An exposed tyrosine, with a phenylalanine one helical turn away, marks the binding site on the target, a Bro-N domain-containing protein from Bacillota. The binder is a 92-residue minibinder with three helices, the second and third of which lie against this aromatic pair. All structures and outcomes described here are computed predictions, and none comes from an experiment.

Target sequence: MKTQKFENNLFELEVKTENGESLFNAETVARSLGFVETKNGKEYVRWRTVNGYLKKYLSQEVAKNDFISEPMVYKLAFKANNALAEKFQDWLASEVLPQIRKHGMYATDELLNNPDLLIEVATKLKEERTLRLVAEQKVAEMQPKVNYHDIILANKSVTPISFIAKNYGMSARQMNKLLHDFGIQYRQGKAWLLYAKYQNEGYTHIEMVPVQGTDNLKPIMKWTQKGHLFLYNFLKEHDILPNIELF

Starting binder sequence: GDDDDEEEWAKEDKKFEKVKKKVVKAVKKLIKKYKELAKKDPKNKVLYLDFAEDLEGILKKLEKAKSALMVSPITILKLGVLIIAYIQIKLQ

Modelled complex:
Amino acid sequence: MKTQKFENNLFELEVKTENGESLFNAETVARSLGFVETKNGKEYVRWRTVNGYLKKYLSQEVAKNDFISEPMVYKLAFKANNALAEKFQDWLASEVLPQIRKHGMYATDELLNNPDLLIEVATKLKEERTLRLVAEQKVAEMQPKVNYHDIILANKSVTPISFIAKNYGMSARQMNKLLHDFGIQYRQGKAWLLYAKYQNEGYTHIEMVPVQGTDNLKPIMKWTQKGHLFLYNFLKEHDILPNIELF
Amino acid sequence: GDDDDEEEWAKEDKKFEKVKKKVVKAVKKLIKKYKELAKKDPKNKVLYLDFAEDLEGILKKLEKAKSALMVSPITILKLGVLIIAYIQIKLQ
């Protein structure tokens, strides 16, 4: 059986056709989707992770030089938690599969030719979040060396919400609204206060800060290390991750 | 201002609720479509049913969200993956 190689500046993919089905070299899929780890400056595929995701569908583990079905490629793309998965899927659909199928079978049906509410929501959310997930070729080349948990533990000072929000690609306004919507805090006048459930946990400290150009003070709620860690774990449970962990 | 923030949030949340209703309806349709695929393709039955279950998880997150900020970018990306997958499977 002949194999074909496809590549661009981000991806490399090896494909073959057997009995009318497209089969994809598992190593190239895994590398394209970022299922890799770095040891001594070399990248290795995280085969345990890949097989953990696919074992339910296969009688044998996938190894180097094995090929997987097109639906299994989609399952791996679904499990990838990075911007590469979206770019990979777009490339596969627009460039690779049409060439394999010979006739540009990117003919769209009514379900997805018309602007879909799903596309509209995704586009609007990307615009509001400044497309931080469109981080470029650096994402594919970098591995997180230190997780956000360790970054929090290195800082024992209280932290304003604006600094925490920046790590999530949000403004202070957006992060405070998010925490309000989750039922963590409420607004009383110009101040943010924790709900009773969280009030006595040592999560925050209120500082009185001068109002510029006046003799007045205003209360500013700042987050302790313990509070910052609580927010991280809470948001992580809801799939809201700081930017450093999205790569 | 402070009063402006609450007013702006109310506008944003109202707009989000309109979009959310339409997205939820579309996700429910896609769940049904993957279940139909599973019936027609015994070879991939387990995987297509798992895609339907994956969409049920996304649906629950969407239904619980009160604002666009509560919908993770990862949730949106994952939904996009399953939409594209469905199109490509149907194009075969």
């Amino acid at each position: 059986m002949k194999t074909q190689k496809f590549e661009n500046n981000l991806f490399e993919l090896e494909v073959k056709t057997e009995n009318g089905e497209s089969l994809f070299n598992a190593e190239t899929v895994a590398r394209s989707l970022g299922f890799v780890e770095t040891k001594n400056g070399k990248e290795y595929v995280r085969w345990r992770t890949v097989n953990g995701y696919l074992k339910k569908y296969l009688s044998q583990e996938v190894a180097k030089n094995d090929f997987i079905s097109e639906p299994m490629v989609y399952k791996l793309a679904f499990k990838a938690n990075n911007a590469l998965a979206e770019k990979f899927q777009d490339w596969l659909a627009s460039e690779v599969l049409p060439q394999i199928r010979k006739h540009g079978m990117y003919a769209t049906d009514e379900l997805l030719n018309n602007p879909d509410l799903l596309i509209e929501v995704a586009t609007k959310l990307k615009e509001e979040r400044t497309l931080r997930l469109v981080a470029e070729q650096k994402v594919a080349e970098m591995q997180p060396k230190v997780n956000y948990h360790d970054i929090i533990l290195a800082n024992k000072s209280v932290t304003p919400i604006s600094f925490i929000a920046k790590n999530y690609g949000m403004s202070a306004r957006q992060m405070n609204k998010l925490l309000h919507d989750f039922g963590i805090q409420y607004r009383q006048g110009k101040a943010w206060l924790l709900y009773a459930k969280y009030q006595n946990e040592g999560y925050t400290h209120i500082e009185m800060v001068p109002v510029q150009g006046t003799d007045n003070l205003k209360p500013i709620m700042k987050w302790t290390q313990k509070g910052h860690l609580f927010l991280y774990n809470f948001l992580k449970e809801h799939d809201i991750l700081p930017n450093i962990e999205l790569f | 201002g402070d009063d402006d923030d609450e007013e702006e949030w109310a506008k944003e949340d109202k707009k989000f609720e309109k979009v959310k209703k339409k997205v939820v309806k579309a996700v429910k349709k896609l769940i049904k479509k993957y279940k139909e695929l599973a019936k027609k393709d015994p070879k991939n039955k387990v995987l297509y049913l798992d895609f339907a279950e994956d969409l049920e998880g996304i649906l629950k997150k969407l239904e619980k969200a009160k604002s666009a900020l509560m919908v993770s970018p990862i949730t949106i990306l994952k939904l996009g993956v399953l939409i594209i997958a469905y199109i490509q499977i149907k194009l075969q």

Each design is compared with the parent sequence, the best binder up to that point. Mutated positions always belong to the binder.

Design 1 changes V to T at position 23 and I to L at position 84, where the original residues rest against target V121 and Q89, respectively. Predicted affinity is about the same, and the parent sequence stays. T23 adds target L125 and L84 adds target A93, but these small extensions apparently contribute little.

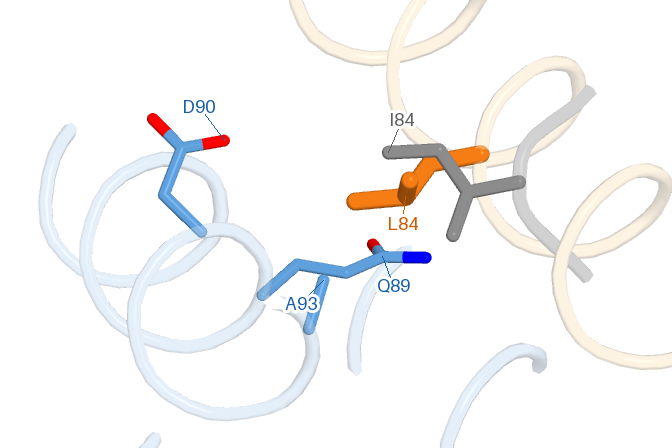
I to L at position 84, with the old side chain in gray, the new one in orange and target Q89, D90 and A93 in blue. Each close-up shows one of several predicted models, with close polar atoms joined by dashes; a bond that most other predictions lack is treated as absent in the text.

Design 2 combines V to L at position 23, L to W at position 47 and K to V at position 78. V23 touches target V121; L47 sits among target Y57, P71, M72 and K75; and K78 lies on target F78 while hydrogen bonding to N81. Predicted affinity falls sharply, and the mutations are dropped. The binder can no longer be placed reliably. Tryptophan may overfill its site, and valine cannot supply the lysine's hydrogen bond, but no single cause is isolated.

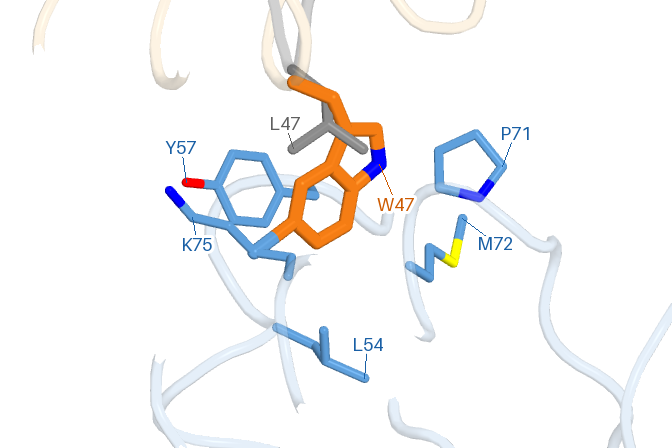
L to W at position 47, with target Y57, P71, M72 and K75.

Design 3 makes only I to L at position 84, in the third helix beside target Q89. Predicted binding is essentially unchanged, so the mutation is not kept. Leucine meets the same glutamine, suggesting that the two isomers are interchangeable in this background.

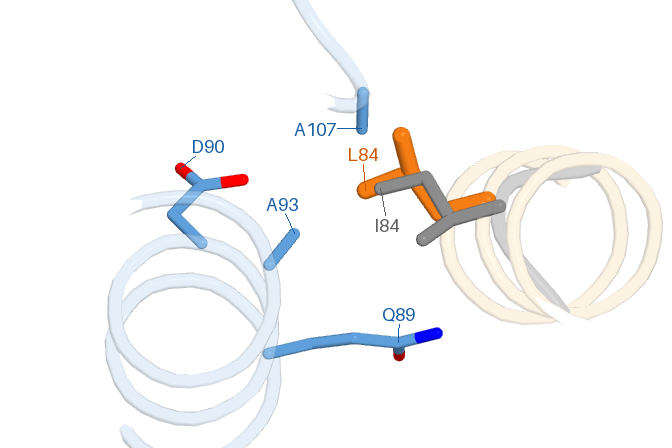
I to L at position 84, with target Q89, D90, A93 and A107.

Design 4 pairs V to T at position 23, next to target V121, with L to R at position 77, next to target E86. The pair is predicted to strengthen binding and enters the parent sequence. T23 only grazes target V121 and L125, whereas R77 lies along target N82 and A83 and hydrogen bonds to the N82 backbone. A long hydrogen-bond donor plausibly suits this polar spot better than leucine does, although the arginine is not tested without the threonine.

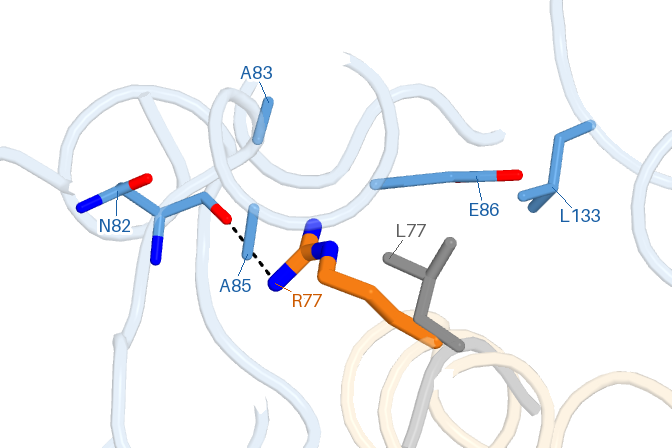
L to R at position 77, with target N82, A83, A85 and E86.

Design 5 changes R to K at position 77, replacing the residue that reaches target N82 and A83. Predicted affinity holds level, and arginine stays. Lysine hydrogen bonds to the backbone of target A77, F78 and A80 and touches E86, so either basic side chain seems able to find backbone partners here.

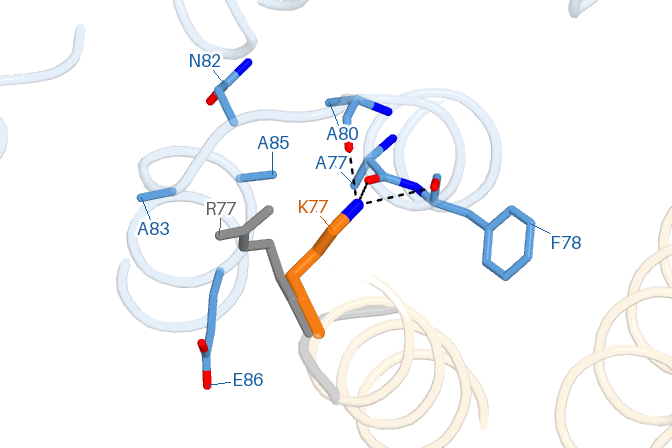
R to K at position 77, with target A77, F78, A80, N82 and E86.

Design 6 changes S to N at position 72, a loop residue that hydrogen bonds to the backbone of target D239. There is little change in predicted binding, and serine is retained. Asparagine makes the same bond, which probably explains the tie.

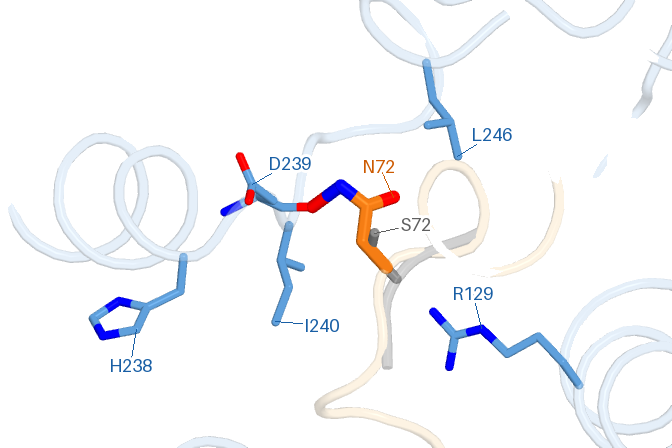
S to N at position 72, with target H238, D239 and I240.

Design 7 changes L to I at position 47, in the second helix against target Y57, P71, M72 and K75. Predicted affinity rises, and this becomes the parent sequence. Isoleucine keeps target Y57, P71 and M72 but gives up K75. No new partner explains the gain; the β-branched shape may simply fit this largely hydrophobic patch better.

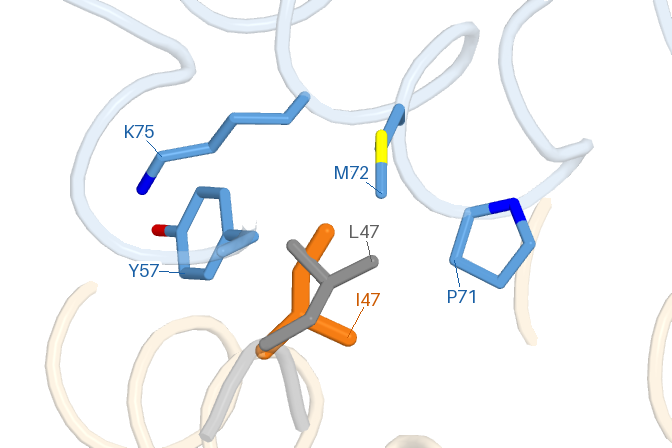
L to I at position 47, with target Y57, P71, M72 and K75.

Design 8 changes E to P at position 6, which lightly brushes target R187. The mutation leaves predicted affinity about where it was and is set aside. Proline makes no lasting contact. Binder D5 and E8 lose salt bridges to target R173, while binder D4 gains one to R187, so the acidic N-terminus appears able to trade partners at little cost.

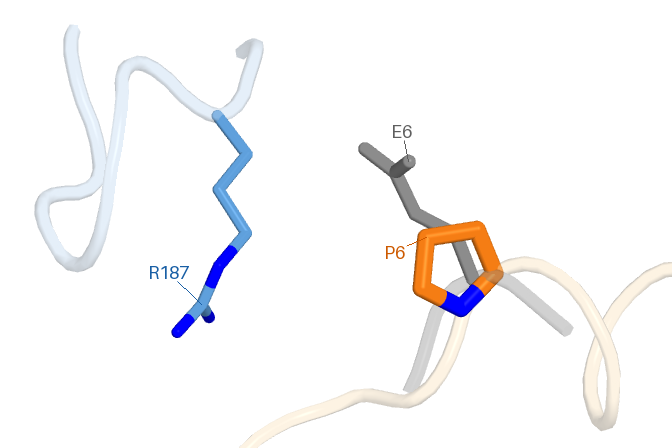
E to P at position 6, with target R187.

Design 9 combines K to G at position 33, E to K at position 56 and I to L at position 84. Of the old residues, only I84 consistently touches the target, at Q89. Together the mutations are predicted to strengthen binding, and all are carried forward. G33 and K56 remain out of contact, while L84 now settles against target Y74, A93 and L97. That hydrophobic setting suits leucine, but the same mutation was neutral in design 3. The gain may therefore depend on the changed background or on indirect effects of the other two mutations.

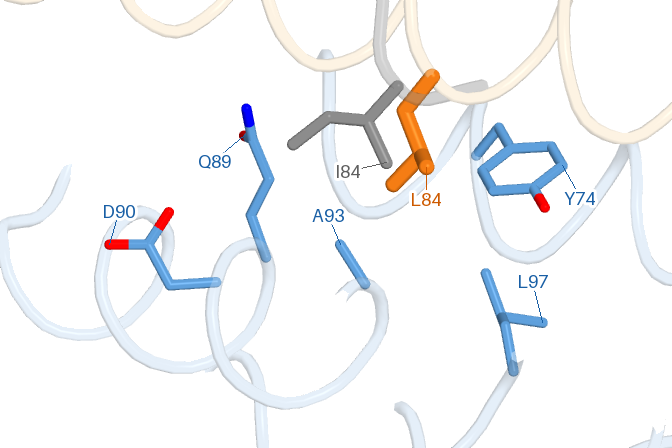
I to L at position 84, with target Y74, Q89, A93 and L97.

Design 10 changes T to I at position 23, against target V121, and P to Q at position 73, against target R129. Predicted affinity falls, and the parent sequence stands. Yet I23 adds target L125, and Q73 adds target L131 and L246. Elsewhere, binder K15 and V19 lose packing and R77 loses a bond to the target backbone. Proline may help set the start of the third helix, though the two mutations cannot be separated.

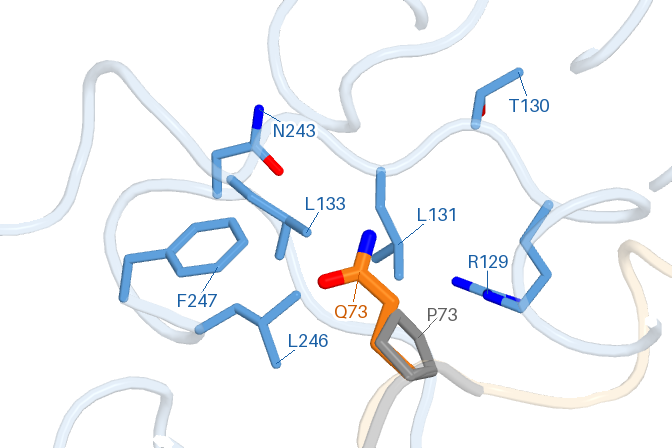
P to Q at position 73, with target R129, L131 and L246.

Design 11 makes E to Y at position 12, A to R at position 26 and K to Y at position 43. E12 and A26 have only marginal contact with target R173 and L118, respectively, while K43 forms a salt bridge with target E21. The set is predicted to weaken binding and is discarded. Neither tyrosine engages the target, and R26 lies on target L117 and V121, a nonpolar surface that may accommodate its charge poorly.

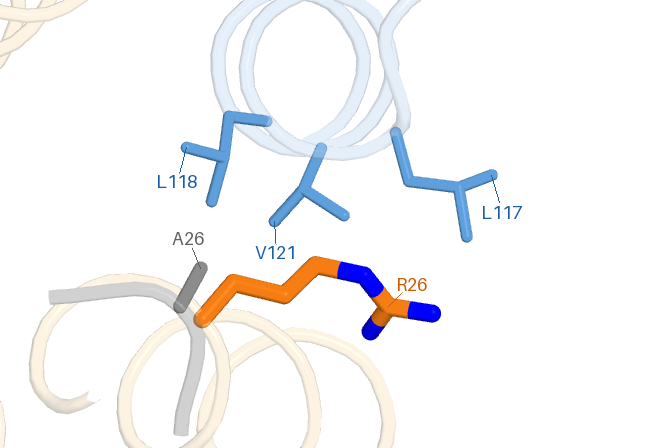
A to R at position 26, with target L117, L118 and V121.

Design 12 isolates K to Y at position 43, the loop partner of target E21. Predicted affinity hardly moves, and lysine stays. Tyrosine only skims E21, so the salt bridge seems dispensable, and the loss in design 11 more likely involves position 12 or 26.

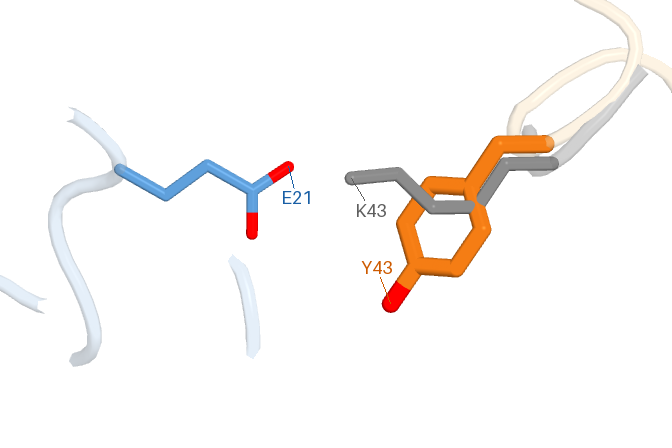
K to Y at position 43, with target E21.

Design 13 changes Q to W at position 88, which touches target Y74 and L97 and hydrogen bonds to R101. Binding is predicted to be comparable, and the mutation is not adopted. Tryptophan covers target L97, P98 and R101, with a backbone hydrogen bond to R101, but leaves Y74. The gains and losses may cancel.

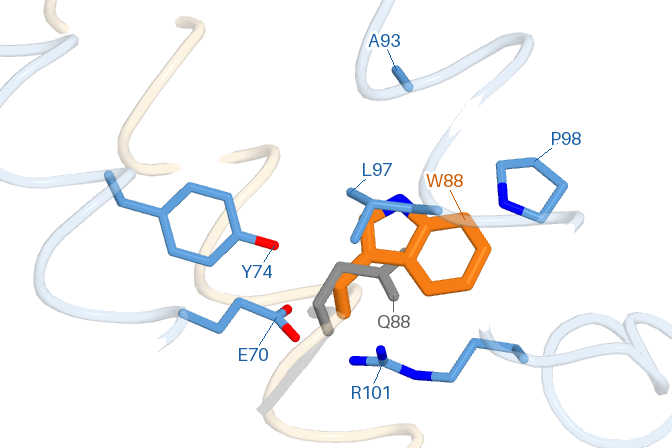
Q to W at position 88, with target Y74, L97, P98 and R101.

Design 14 changes D to S at position 50 and D to P at position 54, both in the second helix. D50 forms a salt bridge with target K56 and a hydrogen bond with Y57; D54 pairs with target K75 and touches F78. Predicted affinity falls steeply, and both aspartates are retained. The binder adopts a different pose in which neither new residue holds on to the target. Lost charge pairing and a helix-disrupting proline are both plausible causes.

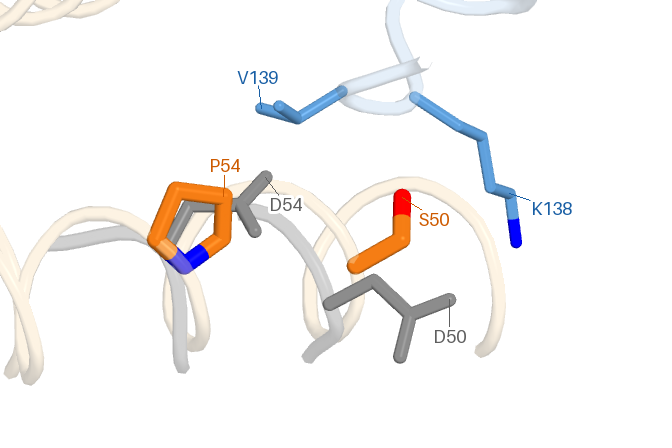
D to S at position 50 and D to P at position 54, with the parent binder overlaid on this design's pose and target K138 and V139 drawn.

Design 15 changes L to V at position 30, at the fringe of target L111, and Y to L at position 48, against target P71. Predicted affinity is similar, leaving the parent sequence in place. Neither smaller residue keeps a stable contact, but binder V46, I87 and I89 pick up target K56, L111 and P71, respectively, which may compensate.

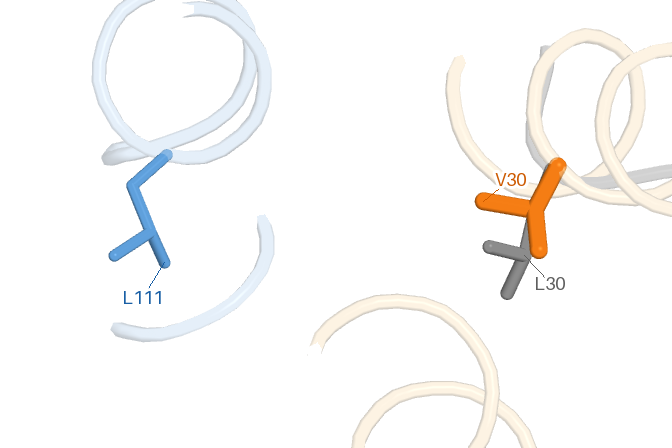
L to V at position 30, with target L111.

Design 16 changes L to F at position 91, which just reaches target M105. The effect on predicted binding is negligible, and leucine stays. Phenylalanine leans on target E110, an acidic residue that probably offers an aromatic ring little benefit.

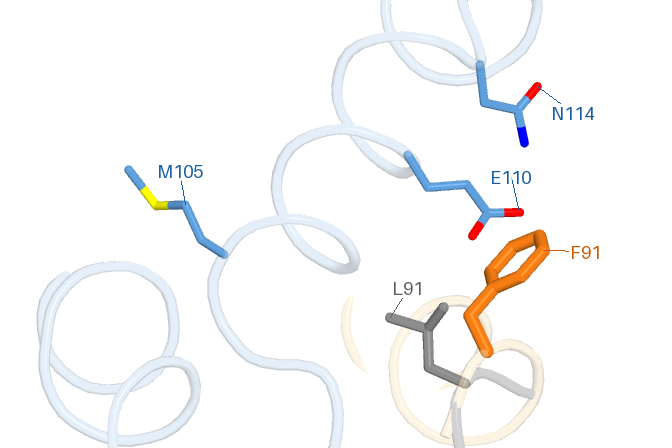
L to F at position 91, with target M105, E110 and N114.

Design 17 changes K to L at position 22 and R to F at position 77. K22 has slight contact with target V121, while R77 hydrogen bonds to the backbone of target A77 and A80 and also contacts A85, E86 and Q89. These mutations are predicted to weaken binding and are not kept. L22 meets target L117 and E120. F77 still touches target A85 and E86 but makes no hydrogen bonds, and binder V81 and L84 slip off target Y74. The result fits a preference for a donor at position 77, although position 22 may contribute.

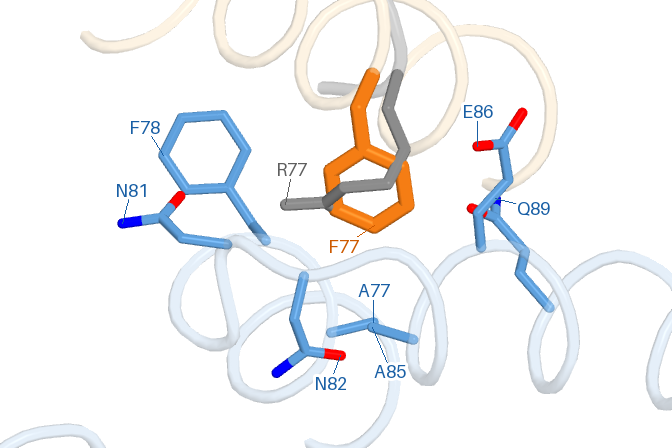
R to F at position 77, with target A77, A85, E86 and Q89.

Design 18 changes F to L at position 16, loosely touching target L125, and K to H at position 78, which lies on target F78 and hydrogen bonds to N81. Predicted affinity falls, so the parent sequence is unchanged. H78 keeps target F78 but loses the N81 bond, perhaps for lack of reach. L16 contacts target E128, while binder K15 loses its salt bridge to that residue. Either mutation could be responsible.

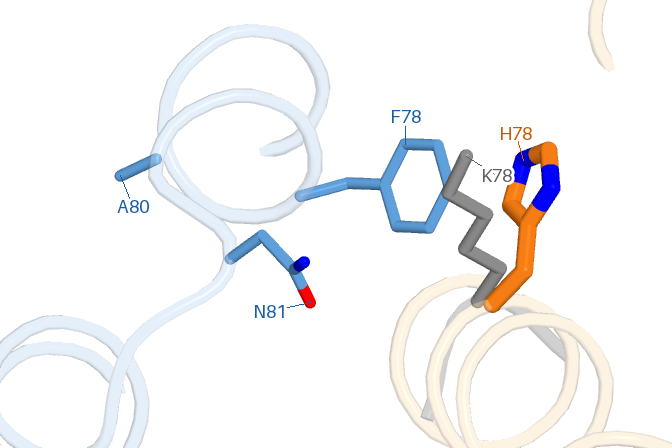
K to H at position 78, with target F78, A80 and N81.

The best overall is design 9, with a confidently modelled interface and a predicted affinity far above that of the starting binder. It carries V to T at position 23, K to G at position 33, L to I at position 47, E to K at position 56, L to R at position 77 and I to L at position 84.

Final binder sequence: GDDDDEEEWAKEDKKFEKVKKKTVKAVKKLIKGYKELAKKDPKNKVIYLDFAEDLKGILKKLEKAKSALMVSPITIRKLGVLILAYIQIKLQ

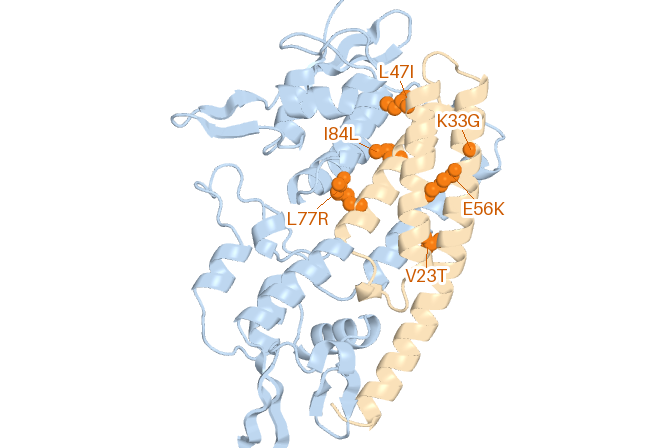
The final complex, with the target in pale blue, the binder in pale orange and side chains that differ from the start as orange spheres.

Against this target, the predictions favor a closely fitted hydrophobic center bordered by specific polar contacts. Binder F51, V81, L82, L84 and A85 cover target Y74 and F78, although of these only position 84 is varied. Isoleucine is preferred to leucine at position 47, against target Y57, P71 and M72. Position 77 favors a long basic donor, R or K, that can reach the target backbone. Combined mutations also argue for keeping binder D50 and D54 opposite target K56 and K75, binder K78 beside target N81, and proline at position 73. Positions 6, 30, 43, 48, 72, 88 and 91 tolerate the replacements tried, without predicted gain.

The features to avoid, each inferred from designs with several mutations, are proline within the second helix, a bulky ring at position 47, a charge at position 26 facing the target's nonpolar surface, and side chains at positions 77 and 78 that give up their hydrogen bonds.